Replacing residues in a nanobody against HisIE, one design at a time

The target is the histidine biosynthesis bifunctional protein HisIE from the Terrabacteria group, possibly only one domain of it.

Target sequence: MIPAVVIEEDTKEVLMLAYMNEEAYDKTLETKRTWFYSRSRQSLWNKGGTSGNIQYVQSLYLDCDQDAIAVVVKQVGPACHTGEKTCFHYKII

Starting design, a nanobody: QVQLQESGGGLVQPGGSLRLSCAASGSISRFSAMGWYRQPPGKQREWVATILRSGSTNYADSVKGRFAISRDNAKNTVYLQMNDLKPEDTAVYYCNARRFTRISWGQGTQVTVSS

Every structure and every outcome below is computed, reflecting how good the interface is predicted to be, and no experiment stands behind any of them. Residues are numbered sequentially along each chain shown.

1. Q: The starting design is the first running best. Its F100, in the CDR3 loop, packs against I2, N21, E22 and Y25 of the target. Could you give me your best estimate of whether F100H strengthens, weakens or preserves binding to the target?
A: Weakens, by this estimate, and by a large margin. The model finds no reliable placement for H100. Histidine keeps a ring, but a smaller and more polar one, which probably fills this mostly greasy site less well. F100 stays.

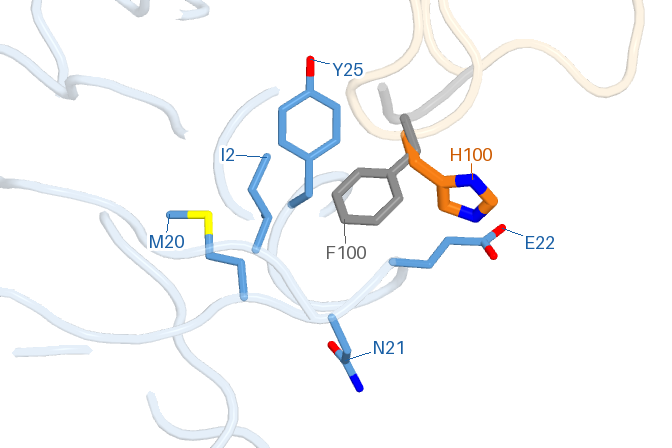
Close-up of F100H, with the old side chain in gray, the new one in orange and the target's I2, M20, N21, E22 and Y25 in blue. In every panel, a dashed line is a polar contact in that particular model; the text goes by what most predictions agree on, which may be fewer bonds.

2. Q: Now two replacements arrive together, S32K + F100G. S32, in CDR1, only grazes the target's Y25 and D26, while F100 has the packing just described. I'd be very thankful if you could tell me whether the S32K + F100G variant loses or gains affinity relative to the running best.
A: It loses affinity, by a large predicted margin. Neither new residue gets a trustworthy position. Glycine has no side chain to pack with, which may account for much of the loss, but the pair cannot say what K32 does by itself.

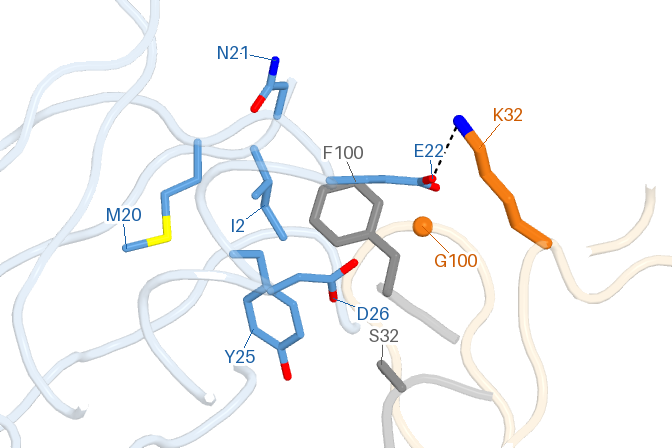
Close-up of S32K and F100G beside the target's I2, M20, N21, E22, Y25 and D26.

3. Q: L52 sits in CDR2 and packs against the target's L29 and E30. Phenylalanine is also greasy, but larger and aromatic. Estimate whether L52F improves, impairs, or maintains binding.
A: Likely impairs, in the model's view. F52 has no dependable pose, so there are no new contacts to read. One plausible reason is size: the bulkier ring may not fit where leucine does. L52 is kept.

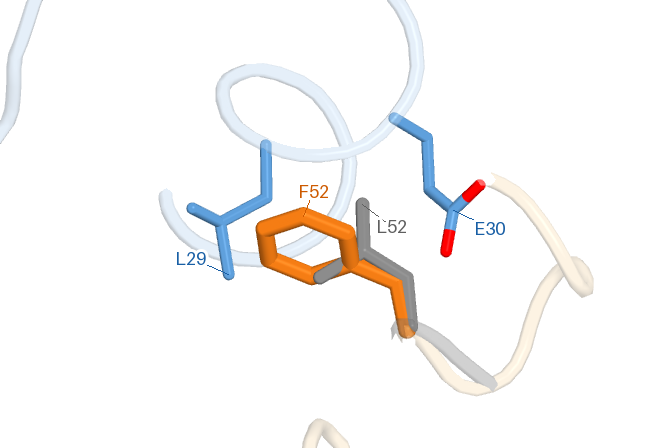
Close-up of L52F, laid onto the earlier design's pose, with the target's L29 and E30.

4. Q: Back to position 100 in CDR3, where F100 still packs against I2, N21, E22 and Y25 of the target. Asparagine is small and polar. Does F100N undermine what the running best already does well against the target?
A: Yes, it is predicted to undermine it, and badly. N100 cannot be placed with confidence. Asparagine offers neither the bulk nor the greasy surface of phenylalanine, and that probably costs the packing. The running best is unchanged.

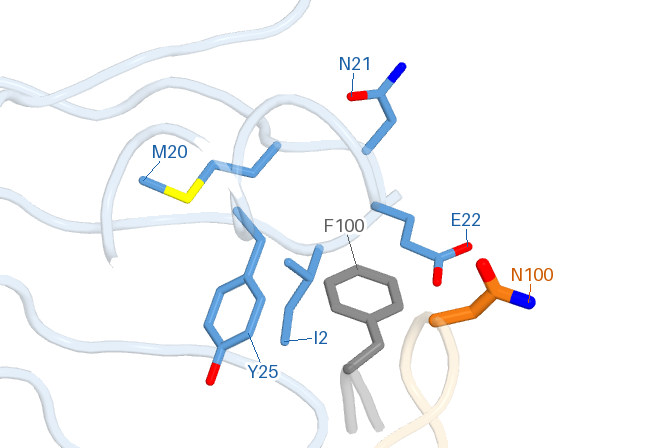
Close-up of F100N with the target's I2, M20, N21, E22 and Y25.

5. Q: S54, in CDR2, makes two kinds of hydrogen bond to the target's E30, one from its backbone and one from its side chain. Lysine would bring a positive charge close to that acidic residue. Is S54K likely to strengthen binding?
A: No, it probably weakens it, according to the prediction. No confident position emerges for K54. Opposite charges attract, yet the long lysine may be unable to take the place of a small serine. S54 remains.

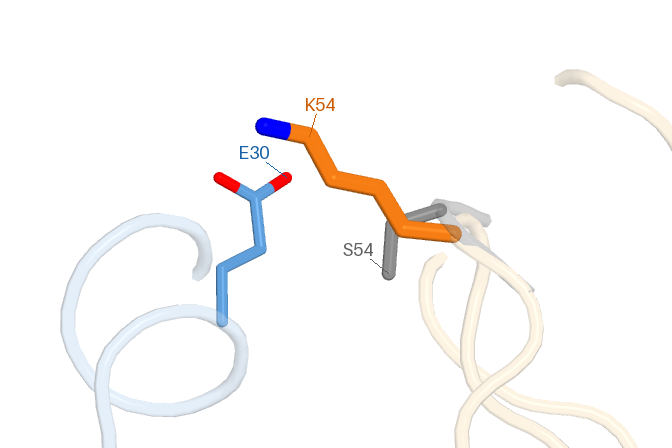
Close-up of S54K with the target's E30.

6. Q: I103, near the end of CDR3, makes only slight contact with the target's Q66. Threonine is similar in shape but carries a hydroxyl group. Which better describes the I103T variant: a stronger binder than the running best, or a weaker one?
A: A stronger binder, by prediction. T103 forms a hydrogen bond with Q66. A polar side chain probably suits a polar glutamine better than a purely greasy one does. I103T is carried forward, and this design becomes the running best.

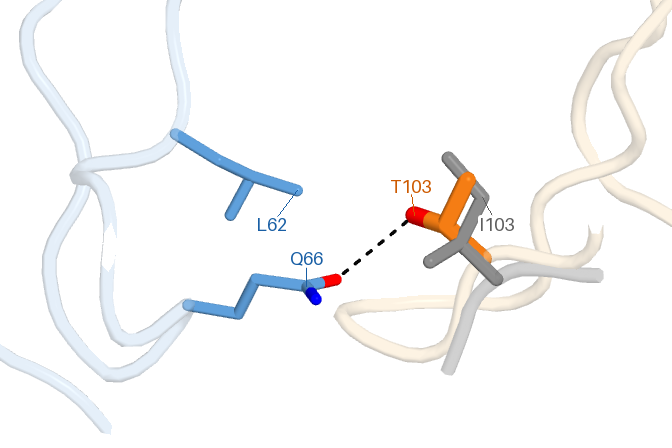
Close-up of I103T with the target's L62 and Q66.

7. Q: On this new background come T57I + F100N. T57, in CDR2, has no steady contact with the target; F100 packs against I2, N21, E22 and Y25 as before. Could you give me your best estimate of whether T57I + F100N strengthens, weakens or preserves binding to the target?
A: Weakens, by this estimate, and severely. Neither I57 nor N100 settles into a reliable pose. The loss of the large aromatic ring is a likely contributor, since F100N also does badly alone, but the share due to T57I stays unknown.

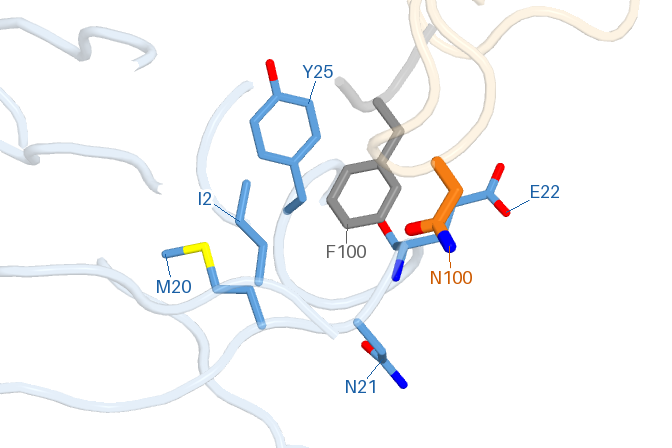
Close-up of F100N, from the design that also has T57I, with the target's I2, M20, N21, E22 and Y25.

8. Q: T101, the CDR3 neighbor of F100, packs against the target's L62 in the running best. Serine keeps the hydroxyl group but drops a methyl. I'd be very thankful if you could tell me whether the T101S variant loses or gains affinity relative to the running best.
A: It loses affinity, the model predicts. S101 has no clear placement. The missing methyl probably leaves less greasy surface to set against leucine. T101 is retained.

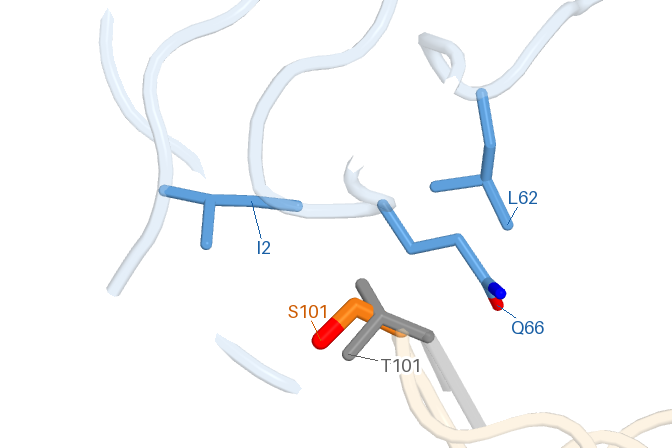
Close-up of T101S with the target's I2, L62 and Q66.

9. Q: S32 in CDR1 comes up again, this time alone. It lightly brushes the target's Y25, D26, L29 and E30. Estimate whether S32N improves, impairs, or maintains binding.
A: Likely maintains, as computed. N32 packs against Y25 and hydrogen-bonds to D26, contacts that look like an advance on serine's. The contacts do not explain why no gain follows. The running best keeps S32.

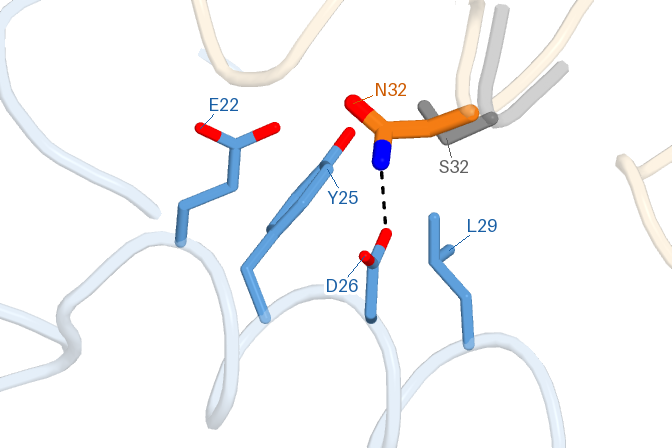
Close-up of S32N with the target's E22, Y25, D26 and L29.

10. Q: Two contact residues change at once in L52F + R99S. L52 packs against the target's L29 and E30, and R99, in CDR3, forms a salt bridge with the target's E22. Does L52F + R99S undermine what the running best already does well against the target?
A: Yes, the prediction is that it undermines it heavily. Neither F52 nor S99 is placed with confidence. Serine has no charge with which to hold E22, which probably hurts, though L52F also does poorly alone and the two effects cannot be separated here.

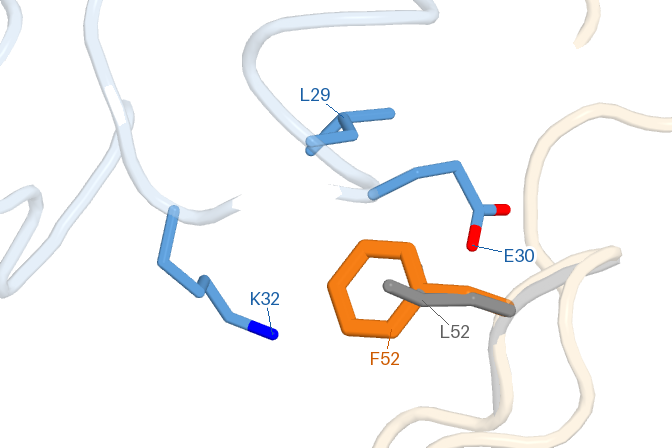
Close-up of L52F, from the design that also has R99S, laid onto the earlier design's pose with the target's L29, E30 and K32.

11. Q: The next design joins F100A + R102N, both in CDR3. F100 has its usual packing against I2, N21, E22 and Y25 of the target, and R102 just reaches the target's Q66. Is F100A + R102N likely to strengthen binding?
A: No, it probably weakens it, with a large predicted drop. Both new residues lack a believable pose. Alanine is far too small to replace a phenylalanine ring, a likely part of the trouble; what R102N adds or removes cannot be told.

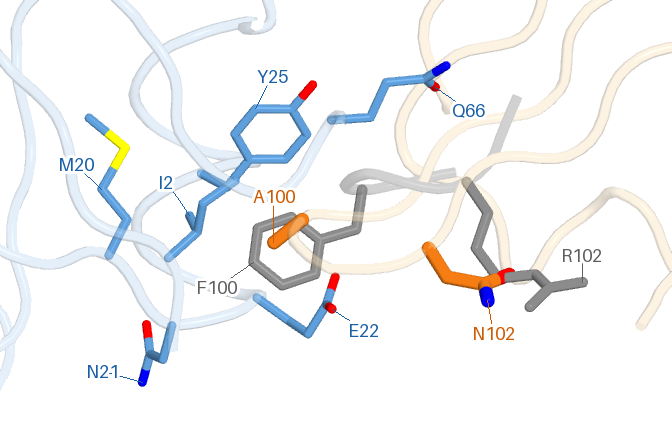
Close-up of F100A and R102N with the target's I2, M20, N21, E22, Y25 and Q66.

12. Q: T101 packs against the target's L62. Histidine is larger, with a ring that can both pack and hydrogen-bond. Which better describes the T101H variant: a stronger binder than the running best, or a weaker one?
A: Neither; it is predicted to bind equivalently. H101 packs against I2 and L62 and hydrogen-bonds to the backbone of Q66. That is more contact than threonine has, and nothing in the contacts shows why it brings no benefit. T101 stays in place.

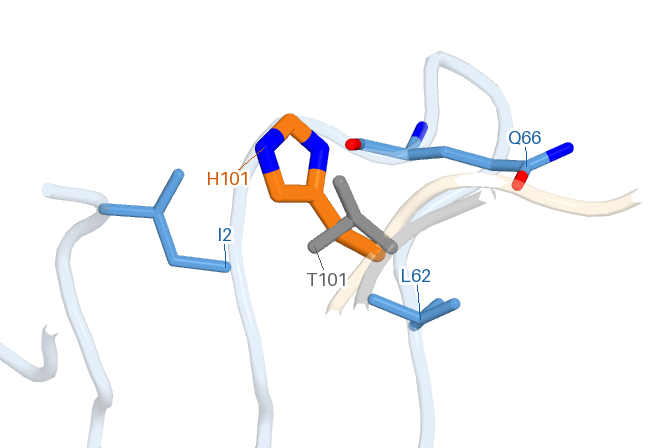
Close-up of T101H with the target's I2, L62 and Q66.

13. Q: L52 in CDR2, packed against the target's L29 and E30, is now cut back to a single methyl. Could you give me your best estimate of whether L52A strengthens, weakens or preserves binding to the target?
A: Weakens, by this estimate, and by a wide margin. A52 has no confident position. Alanine is still greasy but much smaller, so it probably cannot cover L29 as leucine does. L52 is kept.

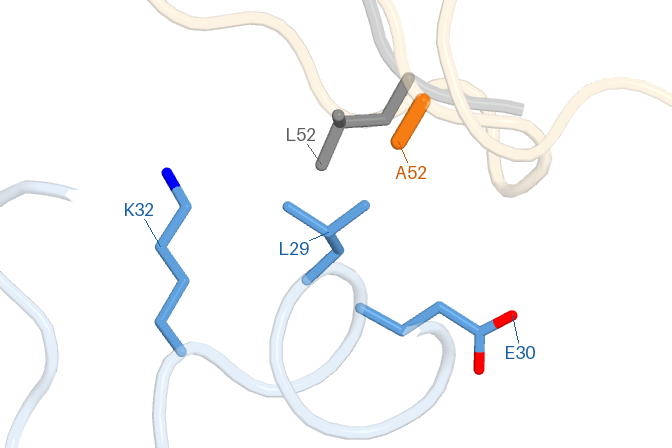
Close-up of L52A with the target's L29, E30 and K32.

14. Q: R30G + F100Y pairs a CDR1 residue that has no steady target contact with the familiar F100, packed against I2, N21, E22 and Y25 of the target. Tyrosine is phenylalanine plus a hydroxyl group. I'd be very thankful if you could tell me whether the R30G + F100Y variant loses or gains affinity relative to the running best.
A: It gains affinity, by prediction. Y100 keeps all of the old packing and adds a hydrogen bond to the backbone of M20, while T101 lets go of L62. The added hydroxyl may well help, but G30 also lacks steady contact, and the pair does not isolate either effect. Both replacements are carried forward in the new running best.

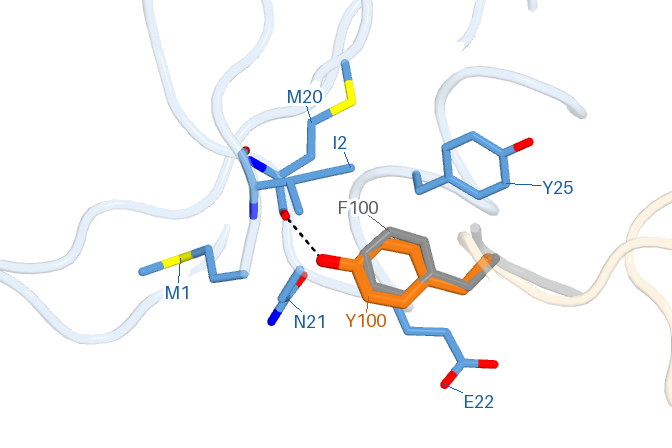
Close-up of F100Y, from the design that also has R30G, with the target's M1, I2, M20, N21, E22 and Y25.

15. Q: S56, in CDR2, is barely in touch with the target's K32. Isoleucine is larger and wholly greasy. Estimate whether S56I improves, impairs, or maintains binding.
A: Likely impairs, in the computed ranking. I56 makes only faint contact with E30. Nearby, N58 gains a hydrogen bond to K32, but S54 loses its backbone hydrogen bond to E30. A greasy side chain probably gains little beside charged residues. S56 stays.

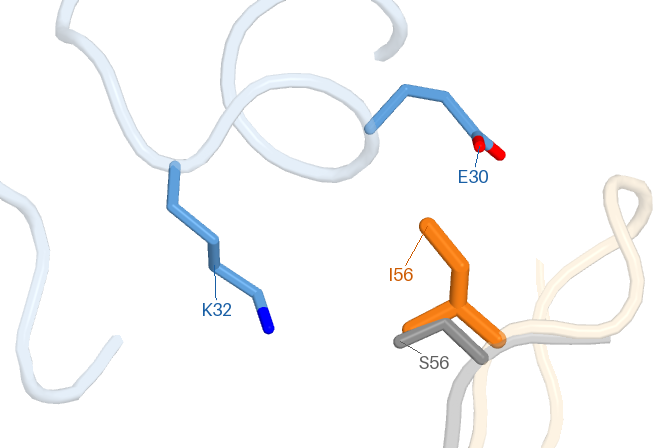
Close-up of S56I with the target's E30 and K32.

16. Q: R98, in CDR3, lays its long, charged side chain against the target's L62. Asparagine is shorter, polar and uncharged. Does R98N undermine what the running best already does well against the target?
A: No, it is predicted to build on it, and by a large margin. N98 hydrogen-bonds to Y25, and S32 now packs against Y25 and hydrogen-bonds to D26. A compact polar residue probably suits this spot better than a charged one resting on leucine. R98N is carried forward, giving a new running best.

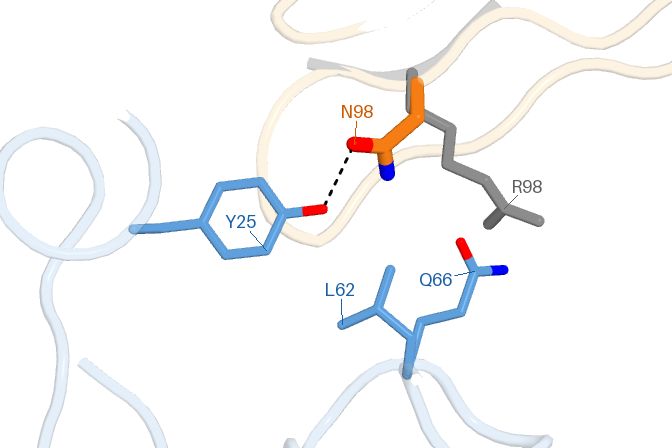
Close-up of R98N with the target's Y25, L62 and Q66.

17. Q: L52M + R99K makes two conservative replacements. L52 packs against the target's L29 and E30; R99 packs against E22 and forms a salt bridge with it. Is L52M + R99K likely to strengthen binding?
A: No, it probably weakens it, by the model's reckoning. M52 packs against L29 only, and K99 keeps the salt bridge but not the packing. N58 gains a hydrogen bond to K32, while R53 and S54 lose theirs to E30. Those losses probably matter, but neither replacement can be singled out.

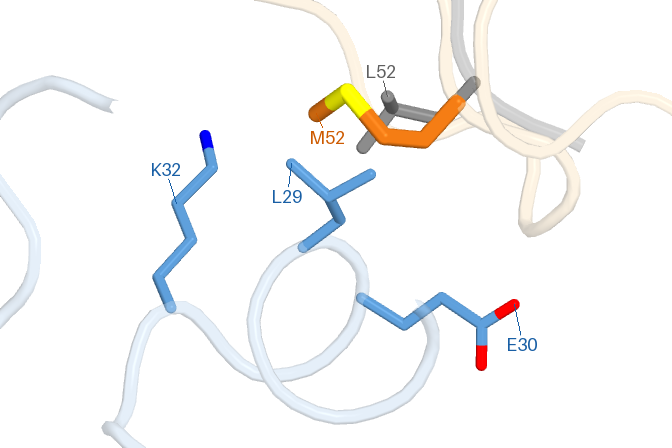
Close-up of L52M, from the design that also has R99K, with the target's L29, E30 and K32.

18. Q: L52 still packs against the target's L29 and E30. Tyrosine is larger, aromatic and partly polar. Which better describes the L52Y variant: a stronger binder than the running best, or a weaker one?
A: A weaker one, by a large predicted margin. Y52 packs against the same two residues, R53 gains a salt bridge with E22, and N98 packs against Y25. Against that, R53 loses its backbone hydrogen bond to E30 and T103 loses its bond to Q66. The larger side chain may disturb its surroundings.

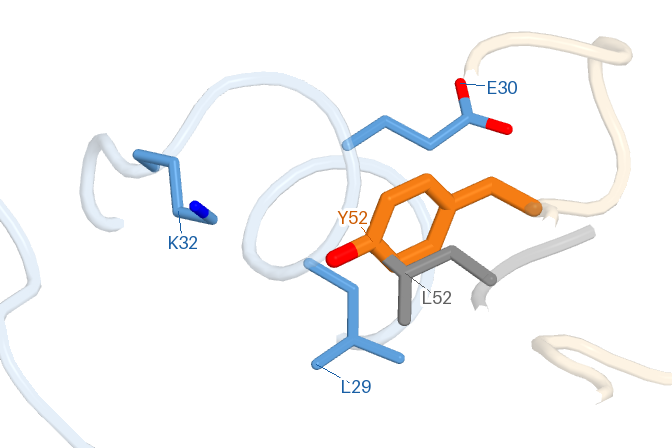
Close-up of L52Y with the target's L29, E30 and K32.

The overall best is therefore the design that carries I103T, R30G, F100Y and R98N. It is predicted to be far better than the starting design, with a confidently modelled interface.

Final design: QVQLQESGGGLVQPGGSLRLSCAASGSISGFSAMGWYRQPPGKQREWVATILRSGSTNYADSVKGRFAISRDNAKNTVYLQMNDLKPEDTAVYYCNANRYTRTSWGQGTQVTVSS

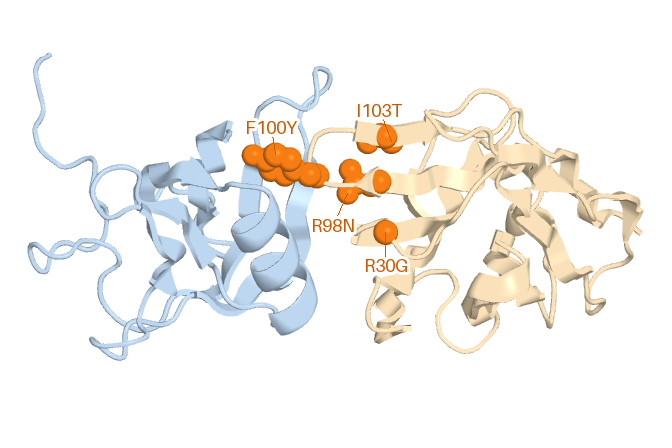
The whole final complex, target in pale blue and binder in pale orange, with the side chains that differ from the start shown as orange spheres.

What does this target want from a binder? The predictions favor a large aromatic residue at position 100, set against I2, N21, E22 and Y25. Phenylalanine serves and tyrosine looks better, though its gain arrives together with R30G; histidine, asparagine, glycine and alanine all go with large losses. At 52 they favor leucine over L29 and E30: alanine and the aromatic residues fare worse alone, and methionine does so alongside R99K. Near E30, a small serine at 54 looks better than lysine, and serine at 56 better than isoleucine.

Acidic E22 appears to want a positive residue at 99, and arginine is the safer choice, though it is only ever replaced together with L52. R53 forms a salt bridge with D26 but is never tested. At 98, compact, polar asparagine is strongly favored over arginine. At 103, threonine suits Q66 better than isoleucine. Position 101 accepts threonine or histidine but not serine, and position 32 takes serine or asparagine about equally. The thing to avoid is shrinking the side chains at 100 and 52, or trusting extra contacts alone: S32N and T101H both add them without any predicted gain.